# Editing a minibinder against a Streptosporangiales kinase

Target, a serine/threonine protein kinase sequence from Streptosporangiales: MPQPLEPSDPARLGSFRITGRIGEGGQGVVYLGEAESGDLVAVKLFHARLGQDAARTDFTREAELARRVARFCTAQVLESGMDGSRPYIVSEYVDGPPLSQVVAARGPLSGGALERLAIGTATALVALHDAGVVHRDFKPQNVLIGPDGPRVIDFGIARALANTSTMTRVNVR

Starting binder, 79 residues: HPSKEKVLGMRLIPVKADDDDDDDGYYYKLSITTEDEDGVETERVFQLNSYPLPRLSDDSLEYIQDWLNGLAEFWNENQ

Co-folded model of the target and the binder:
């Protein structure tokens, strides 16, 4: 469930109106946003600040590669940008909990759910790696269970922003 | 109605798309082996890509295999 904005939260990032908080992690804050069309988006505003042209170029390139990844098993990256020195990524909003929470809440799952999960995430990873987008720390928390099945989030884009052990997540729920 | 299956293994298998050619296209197959409560093992194999792709690097294949291993462990621990 999105939470109310705090006084320090932005009202807009790029062309997207910020309407709530979805989560917060060590890498940044994930907001619920709204496109001019009315479509919902997830917007991750990173804590890191990019003061160098090379770092911004690397960030932009990684975001553009991620936009090319097939969308049926990923949260499509729609846009990237800078809020001052802080980078942000805009993605499709996936309305669903992370895999880690689903298993805790539902108890034993059928073998059909396993197959869909394994197929969906492996397909996403093949597509990501074929596109040159390496997910540095792929974990159950990086998989959301949406209405149409599993969706991989937080792929590849944070490499320019974080050390090897630190992860970037679109949803922290 | 809940069911319990133990995952014995999951494997990503690159398969060359054309044996008669120097084509570097690959299909990636996912093998999932499970064991039910009666000890009956079932292997199911799925093709992940609908058209051939270049071969992924060994590092990428290892990374995806590590993910599949972790998913199997996560699943077995939460049944």
């Amino acid at each position: 469930m999105p939470q109310p904005l705090e006084p320090s939260d932005p009202a807009r990032l790029g062309s997207f109106r910020i309407t709530g908080r979805i989560g917060e992690g060590g890498q940044g804050v994930v907001y619920l946003g709204e496109a001019e069309s009315g479509d919902l988006v997830a917007v991750k505003l990173f804590h890191a600040r990019l003061g160098q042209d090379a770092a911004r170029t690397d960030f932009t390139r990684e975001a553009e590669l991620a936009r090319r990844v097939a969308r049926f098993c990923t949260a499509q990256v729609l846009e990237s940008g800078m809020d001052g020195s802080r980078p942000y990524i805009v993605s499709e909003y996936v309305d669903g909990p992370p895999l880690s929470q689903v298993v805790a809440a539902r108890g034993p799952l059928s073998g059909g759910a396993l197959e869909r999960l394994a197929i969906g995430t492996a397909t996403a990873l093949v597509a990501l790696h074929d596109a040159g987008v390496v997910h540095r720390d792929f974990k159950p928390q990086n998989v959301l269970i949406g209405p149409d099945g599993p969706r991989v989030i937080d792929f590849g884009i944070a490499r320019a922003l974080a050390n090897t052990s630190t992860m970037t997540r679109v949803n922290v729920r | 109605h809940p069911s319990k299956e133990k995952v014995l293994g999951m494997r990503l298998i690159p398969v060359k798309a054309d044996d008669d050619d120097d084509d570097d296209g690959y299909y990636y197959k996912l093998s999932i082996t499970t064991e039910d409560e009666d000890g009956v093992e079932t292997e199911r194999v799925f093709q992940l890509n609908s058209y051939p792709l270049p071969r992924l690097s060994d590092d990428s294949l290892e990374y995806i295999q590590d993910w599949l291993n972790g998913l199997a462990e996560f699943w077995n621990e939460n049944q």

The site is a largely hydrophobic helical surface spanning target L114 to D130, flanked by helical L99, S100 and V103 and by loops around L109 and H135. The binder covers it with a helix, three strands and their loops. All structures and binding effects here are predicted, not measured. Each variant is built on and compared with the template, the best design so far.

## The strands and their surroundings

What does E5K/L30M do? The prediction is essentially unchanged. On the binder's second strand, M30 lies against target A118 and I119 as leucine does, so either greasy chain appears to serve. K5 gives up only a glancing contact with target G111.

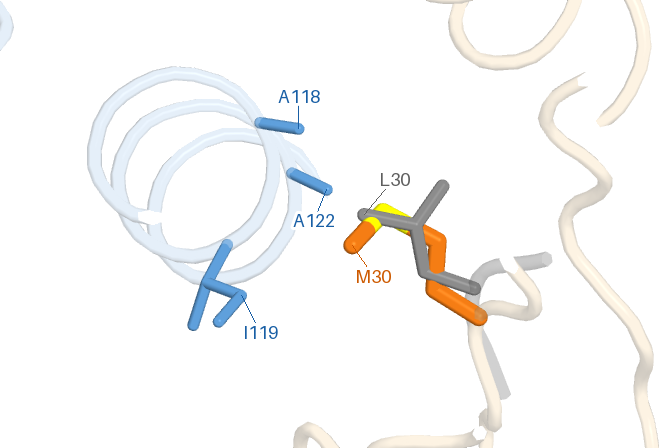
L30M beside target A118, I119 and A122, with the old side chain gray, the new one orange and target residues blue. Only one of the repeated predictions is pictured each time, with dashes for its possible hydrogen bonds; the description keeps to bonds found in a majority of the models.

How does L12Y/N78L fare? The modelled interaction gets much weaker. Binder Y12 reaches target V126, which L12 does not steadily touch, while L78 keeps asparagine's contact with target V103. Binder L56 and I64 both lose V126, so the tyrosine may be crowding them out, though neither edit is tested alone.

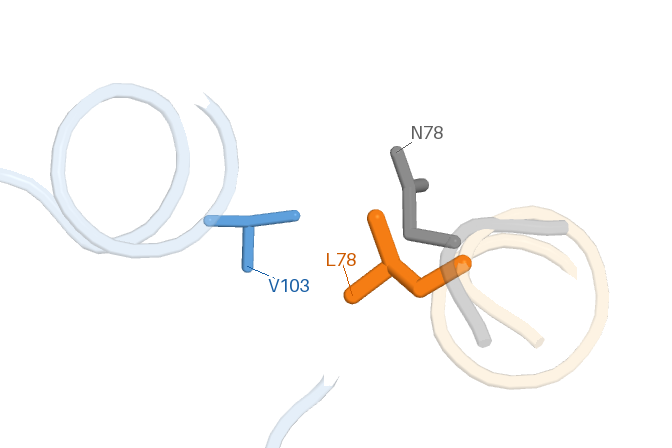
N78L beside target V103.

What about E5A/Y28Q? The calculation has no real preference. Binder Q28 rests on target V126 just as tyrosine does, suggesting that this strand position needs no ring. A5, in a loop, makes no lasting contact.

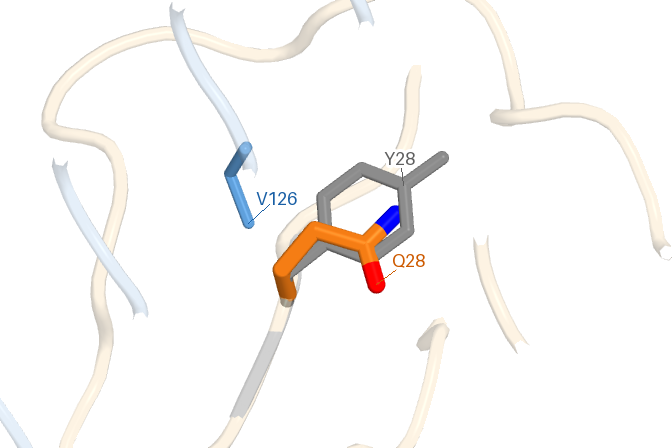
Y28Q beside target V126.

Does S3E/L12M matter? It comes out level in the prediction. Binder position 3 stays off the target, while M12 picks up target V126. Flexible methionine seems to fit there without the losses that accompany tyrosine, but the added contact brings no evident benefit.

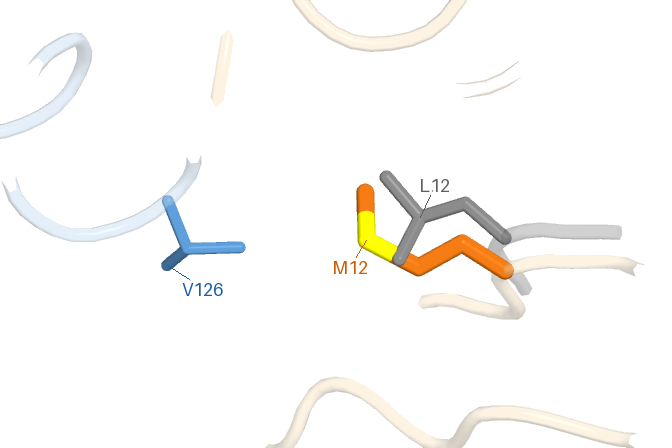
L12M beside target V126.

What happens with L30F/L71F? The variant performs about like the template in silico. Both rings keep the leucines' contacts, with binder F30 adding target A122 and F71 adding target F138. However, binder V7, I32 and L48 lose their contacts with target L114, E115 and I119, respectively, so the extra bulk may simply redistribute the packing.

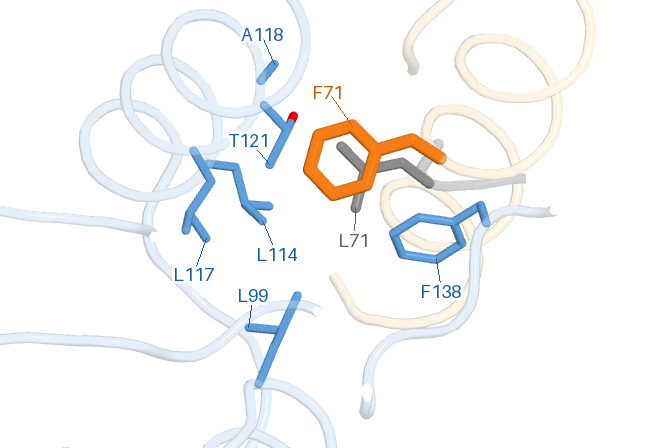
L71F among target L99, L114, L117, A118, T121 and F138.

## The binder's helix and nearby positions

How does F74W/W75Y compare? It is predicted to strengthen binding and becomes the template. Late in the binder's helix, W74 keeps target L99 and V103, trading S100 and P140 for V102, L109 and L117. The smaller Y75 holds target L109 and L114 but lets go of S110 and A113. Moving the larger ring to 74 plausibly fills this hydrophobic patch better, although the gain belongs to the pair.

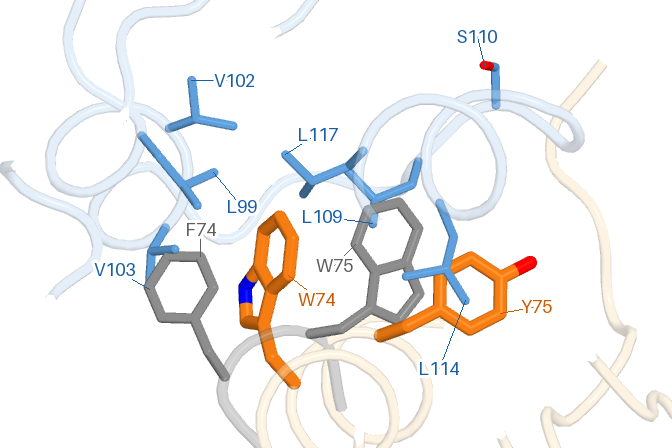
F74W/W75Y among target L99, V102, V103, L109, S110, L114 and L117.

What comes of S3W/I64F? The calculation strongly disfavors it. Binder W3 loses serine's faint contacts with target L109 and G111 and finds no replacement. F64 adds target H129 to isoleucine's L125 and V126, but binder L12 and L56 lose V126, and L48 loses target T123. A ring at 64 may be too bulky for its neighbors to stay seated.

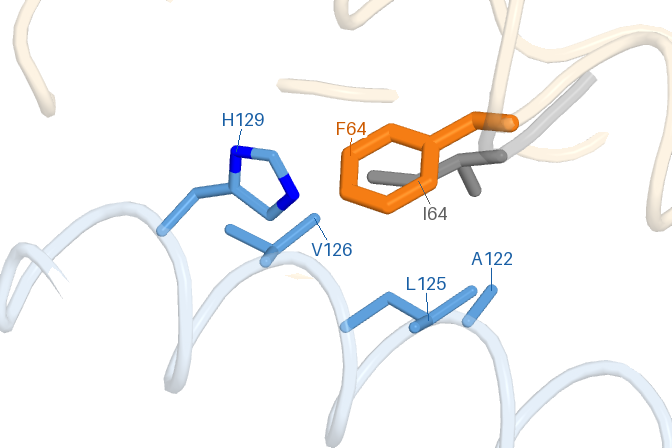
I64F beside target A122, L125, V126 and H129.

Does L53A/Y75F shift anything? Predicted binding holds steady. Binder A53 only grazes target D130, where leucine makes fuller contact. F75 keeps target L109 and L114 and adds S110 and G111, suggesting that the ring matters more than the hydroxyl.

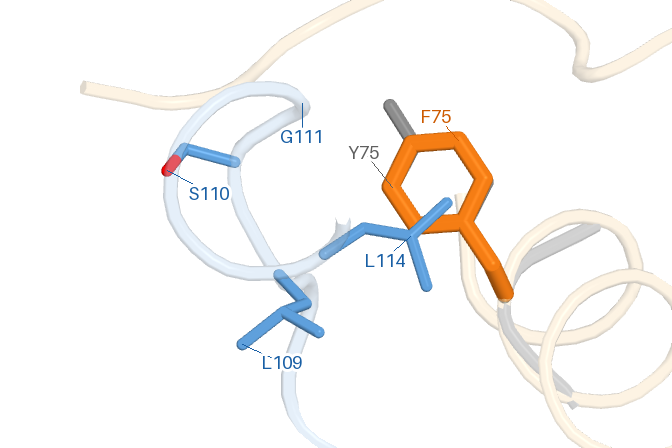
Y75F beside target L109, S110, G111 and L114.

And Y63M/N78Q? The modelled interaction is about as strong as before. Binder M63 gives up tyrosine's contact with target F138 and its hydrogen bond to that residue's backbone. It still meets target H129, lies against V134 and H135, and bonds to H135 through the backbone, which may compensate. Q78, like asparagine, only skims the target.

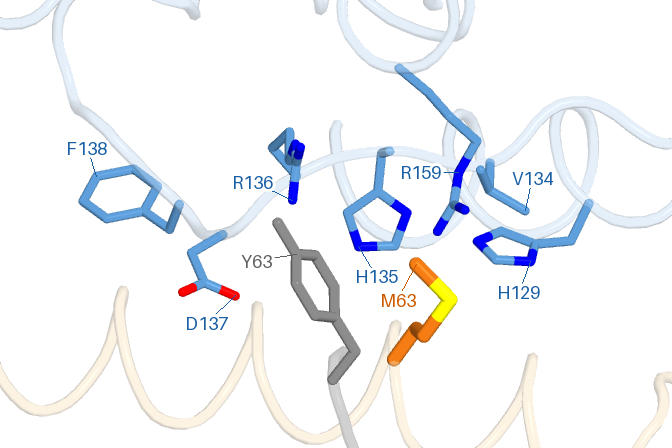
Y63M among target H129, V134, H135, R136, D137, F138 and R159.

Where does V7I/W67Q land? It comes out ahead in the prediction and replaces the template. On the binder's first strand, I7 keeps valine's contact with target L114. In the helix, W67 hydrogen-bonds to target T121 and spreads across L99, L125, F138, K139, P140 and V143. Q67 retains only L125 and F138 from that set, and hydrogen-bonds to the backbone of target H135.

The binder also shifts, letting its E5 bond to the backbone of target G111. A slimmer, polar side chain may suit the exposed loop backbone and allow a better overall fit, though I7 could contribute.

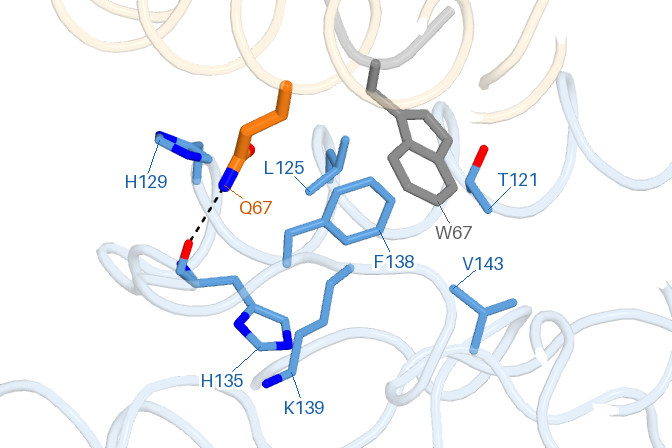
W67Q among target T121, L125, H129, H135, F138, K139 and V143.

What follows from Q47E/Q67W? This variant underperforms in silico. Binder W67 recovers its broad packing and its bond to target T121, but the bonds to the H135 and G111 backbones disappear. Binder position 47 has no stable contact in either form and I7 is still present, which points to glutamine as the better residue at 67. An effect of the added charge at 47 cannot be excluded.

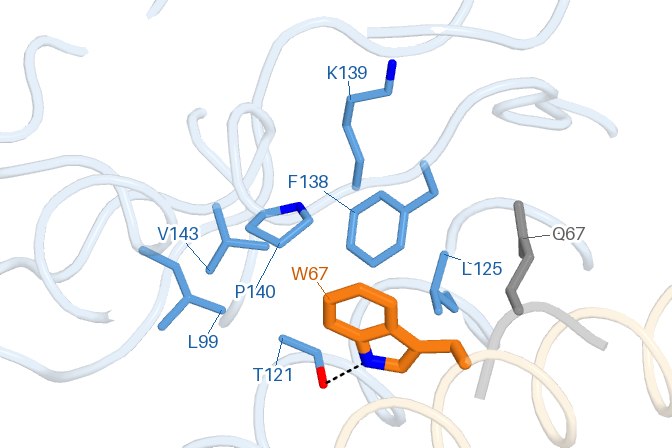
Q67W among target L99, T121, L125, F138, K139, P140 and V143.

Does E5N/N78V make a difference? Hardly any, by the calculation. Binder N5 loses glutamate's contact with target S110 and its bond to the G111 backbone, while V78 settles more fully on target V103 than asparagine does. Either both changes are minor or they cancel.

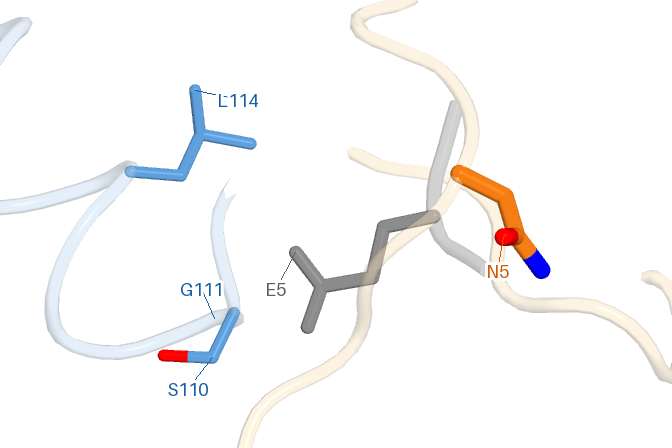
E5N beside target S110, G111 and L114.

What is the effect of I64L/L71V? It is predicted to weaken binding sharply. In the template, binder I64 sits on target L125, V126 and H129, and L71 on target T121. The variant cannot be placed reliably on the target, so its contacts cannot explain the result. Moving a branch at 64 and shortening 71 may spoil the helix's fit, and valine is also a poorer helix former than leucine.

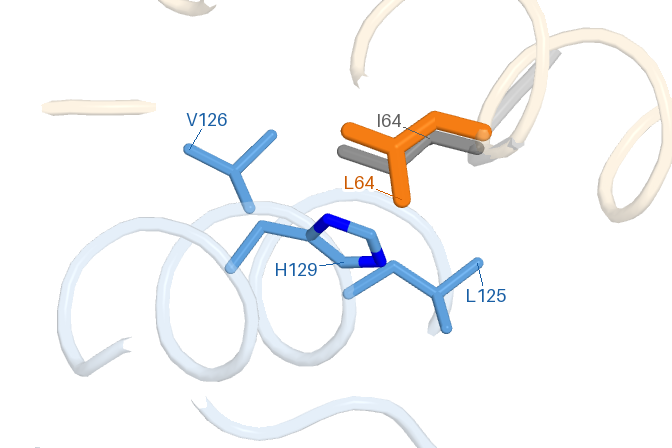
I64L beside target L125, V126 and H129.

How does L71H/Q79E turn out? It falls far behind in the prediction. Binder H71 leaves target T121 for F138 and P140, and binder Q67 loses both target L125 and its bond to H135. At the binder's tip, E79 drops glutamine's contact with target P108. Since phenylalanine is tolerated at 71 in an earlier template, histidine's polarity is a likelier problem than its ring, though E79 may share the cost.

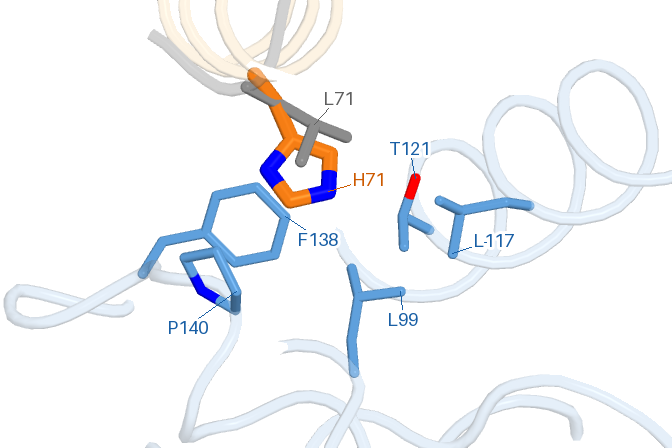
L71H among target L99, L117, T121, F138 and P140.

## The sheet and the loop before the helix

What does L12K/L56F bring? The modelled interaction becomes far weaker. Binder K12 loses leucine's contact with target V126, while F56 adds V126 to the H129 and D130 that L56 already touches. Binder I64 loses V126, and Q67 its bond to target H135. A charge beside this hydrophobic spot, crowding by the ring, or both could be responsible.

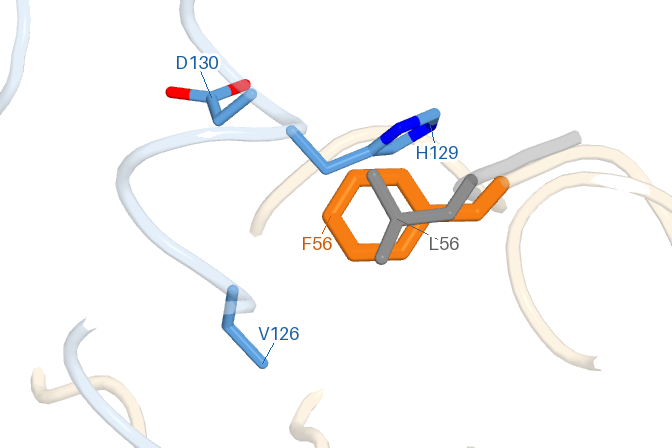
L56F beside target V126, H129 and D130.

How does M10Y/F46I perform? It roughly ties with the template in silico and is not carried forward. Binder Y10 covers target A118 as methionine does, and I46 takes over phenylalanine's contacts with target E115 and I119. These strand positions seem to accept different shapes of nonpolar surface.

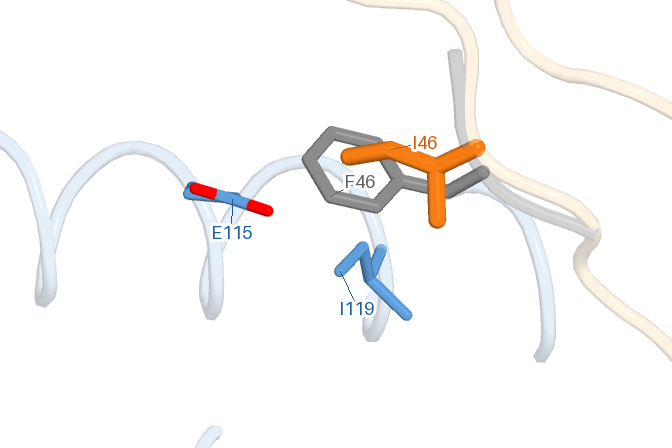
F46I beside target E115 and I119.

## The whole interface

The best design carries V7I/W67Q/F74W/W75Y. It far outperforms the start in silico, and its interface is predicted with confidence.

Its sequence: HPSKEKILGMRLIPVKADDDDDDDGYYYKLSITTEDEDGVETERVFQLNSYPLPRLSDDSLEYIQDQLNGLAEWYNENQ

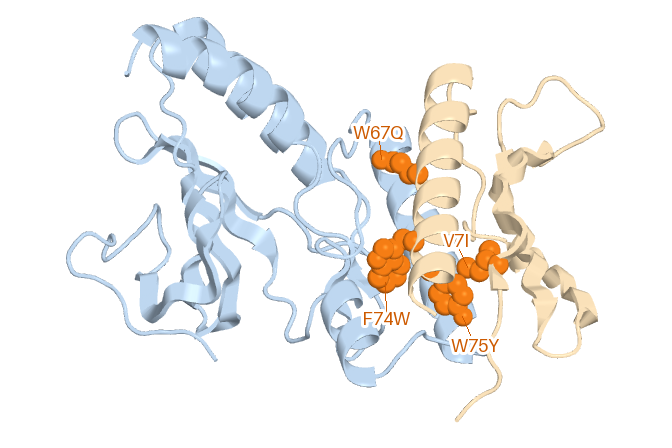
The final complex, with the target pale blue, the binder pale orange and side chains that differ from the start as orange spheres.

What does this target want from a binder? The predictions favor a helix with isoleucine at 64 against target L125, V126 and H129, and a sizeable hydrophobic residue such as leucine at 71 by target T121. At 67 they favor glutamine, which reaches the target's H135 backbone, over the more broadly packed tryptophan. They also favor tryptophan at 74 near target L99 and V103, paired with tyrosine or phenylalanine at 75 near target L114.

Binder positions 7, 10, 30 and 46 supply nonpolar cover along target L114 to A122, with some freedom of shape. Binder R44 forms a salt bridge with target E115, and S60 a hydrogen bond with target H129, though neither is varied. Binder positions 5, 28 and 53 appear forgiving.

The calculations argue against reshaping 64, making 71 small or polar, placing a charge at 12, or adding rings at 12 or 56 around target V126. Each of these cautions rests on paired edits. Across the interface, the predictions appear to reward side chains that fit together more than side chains that merely touch more of the target.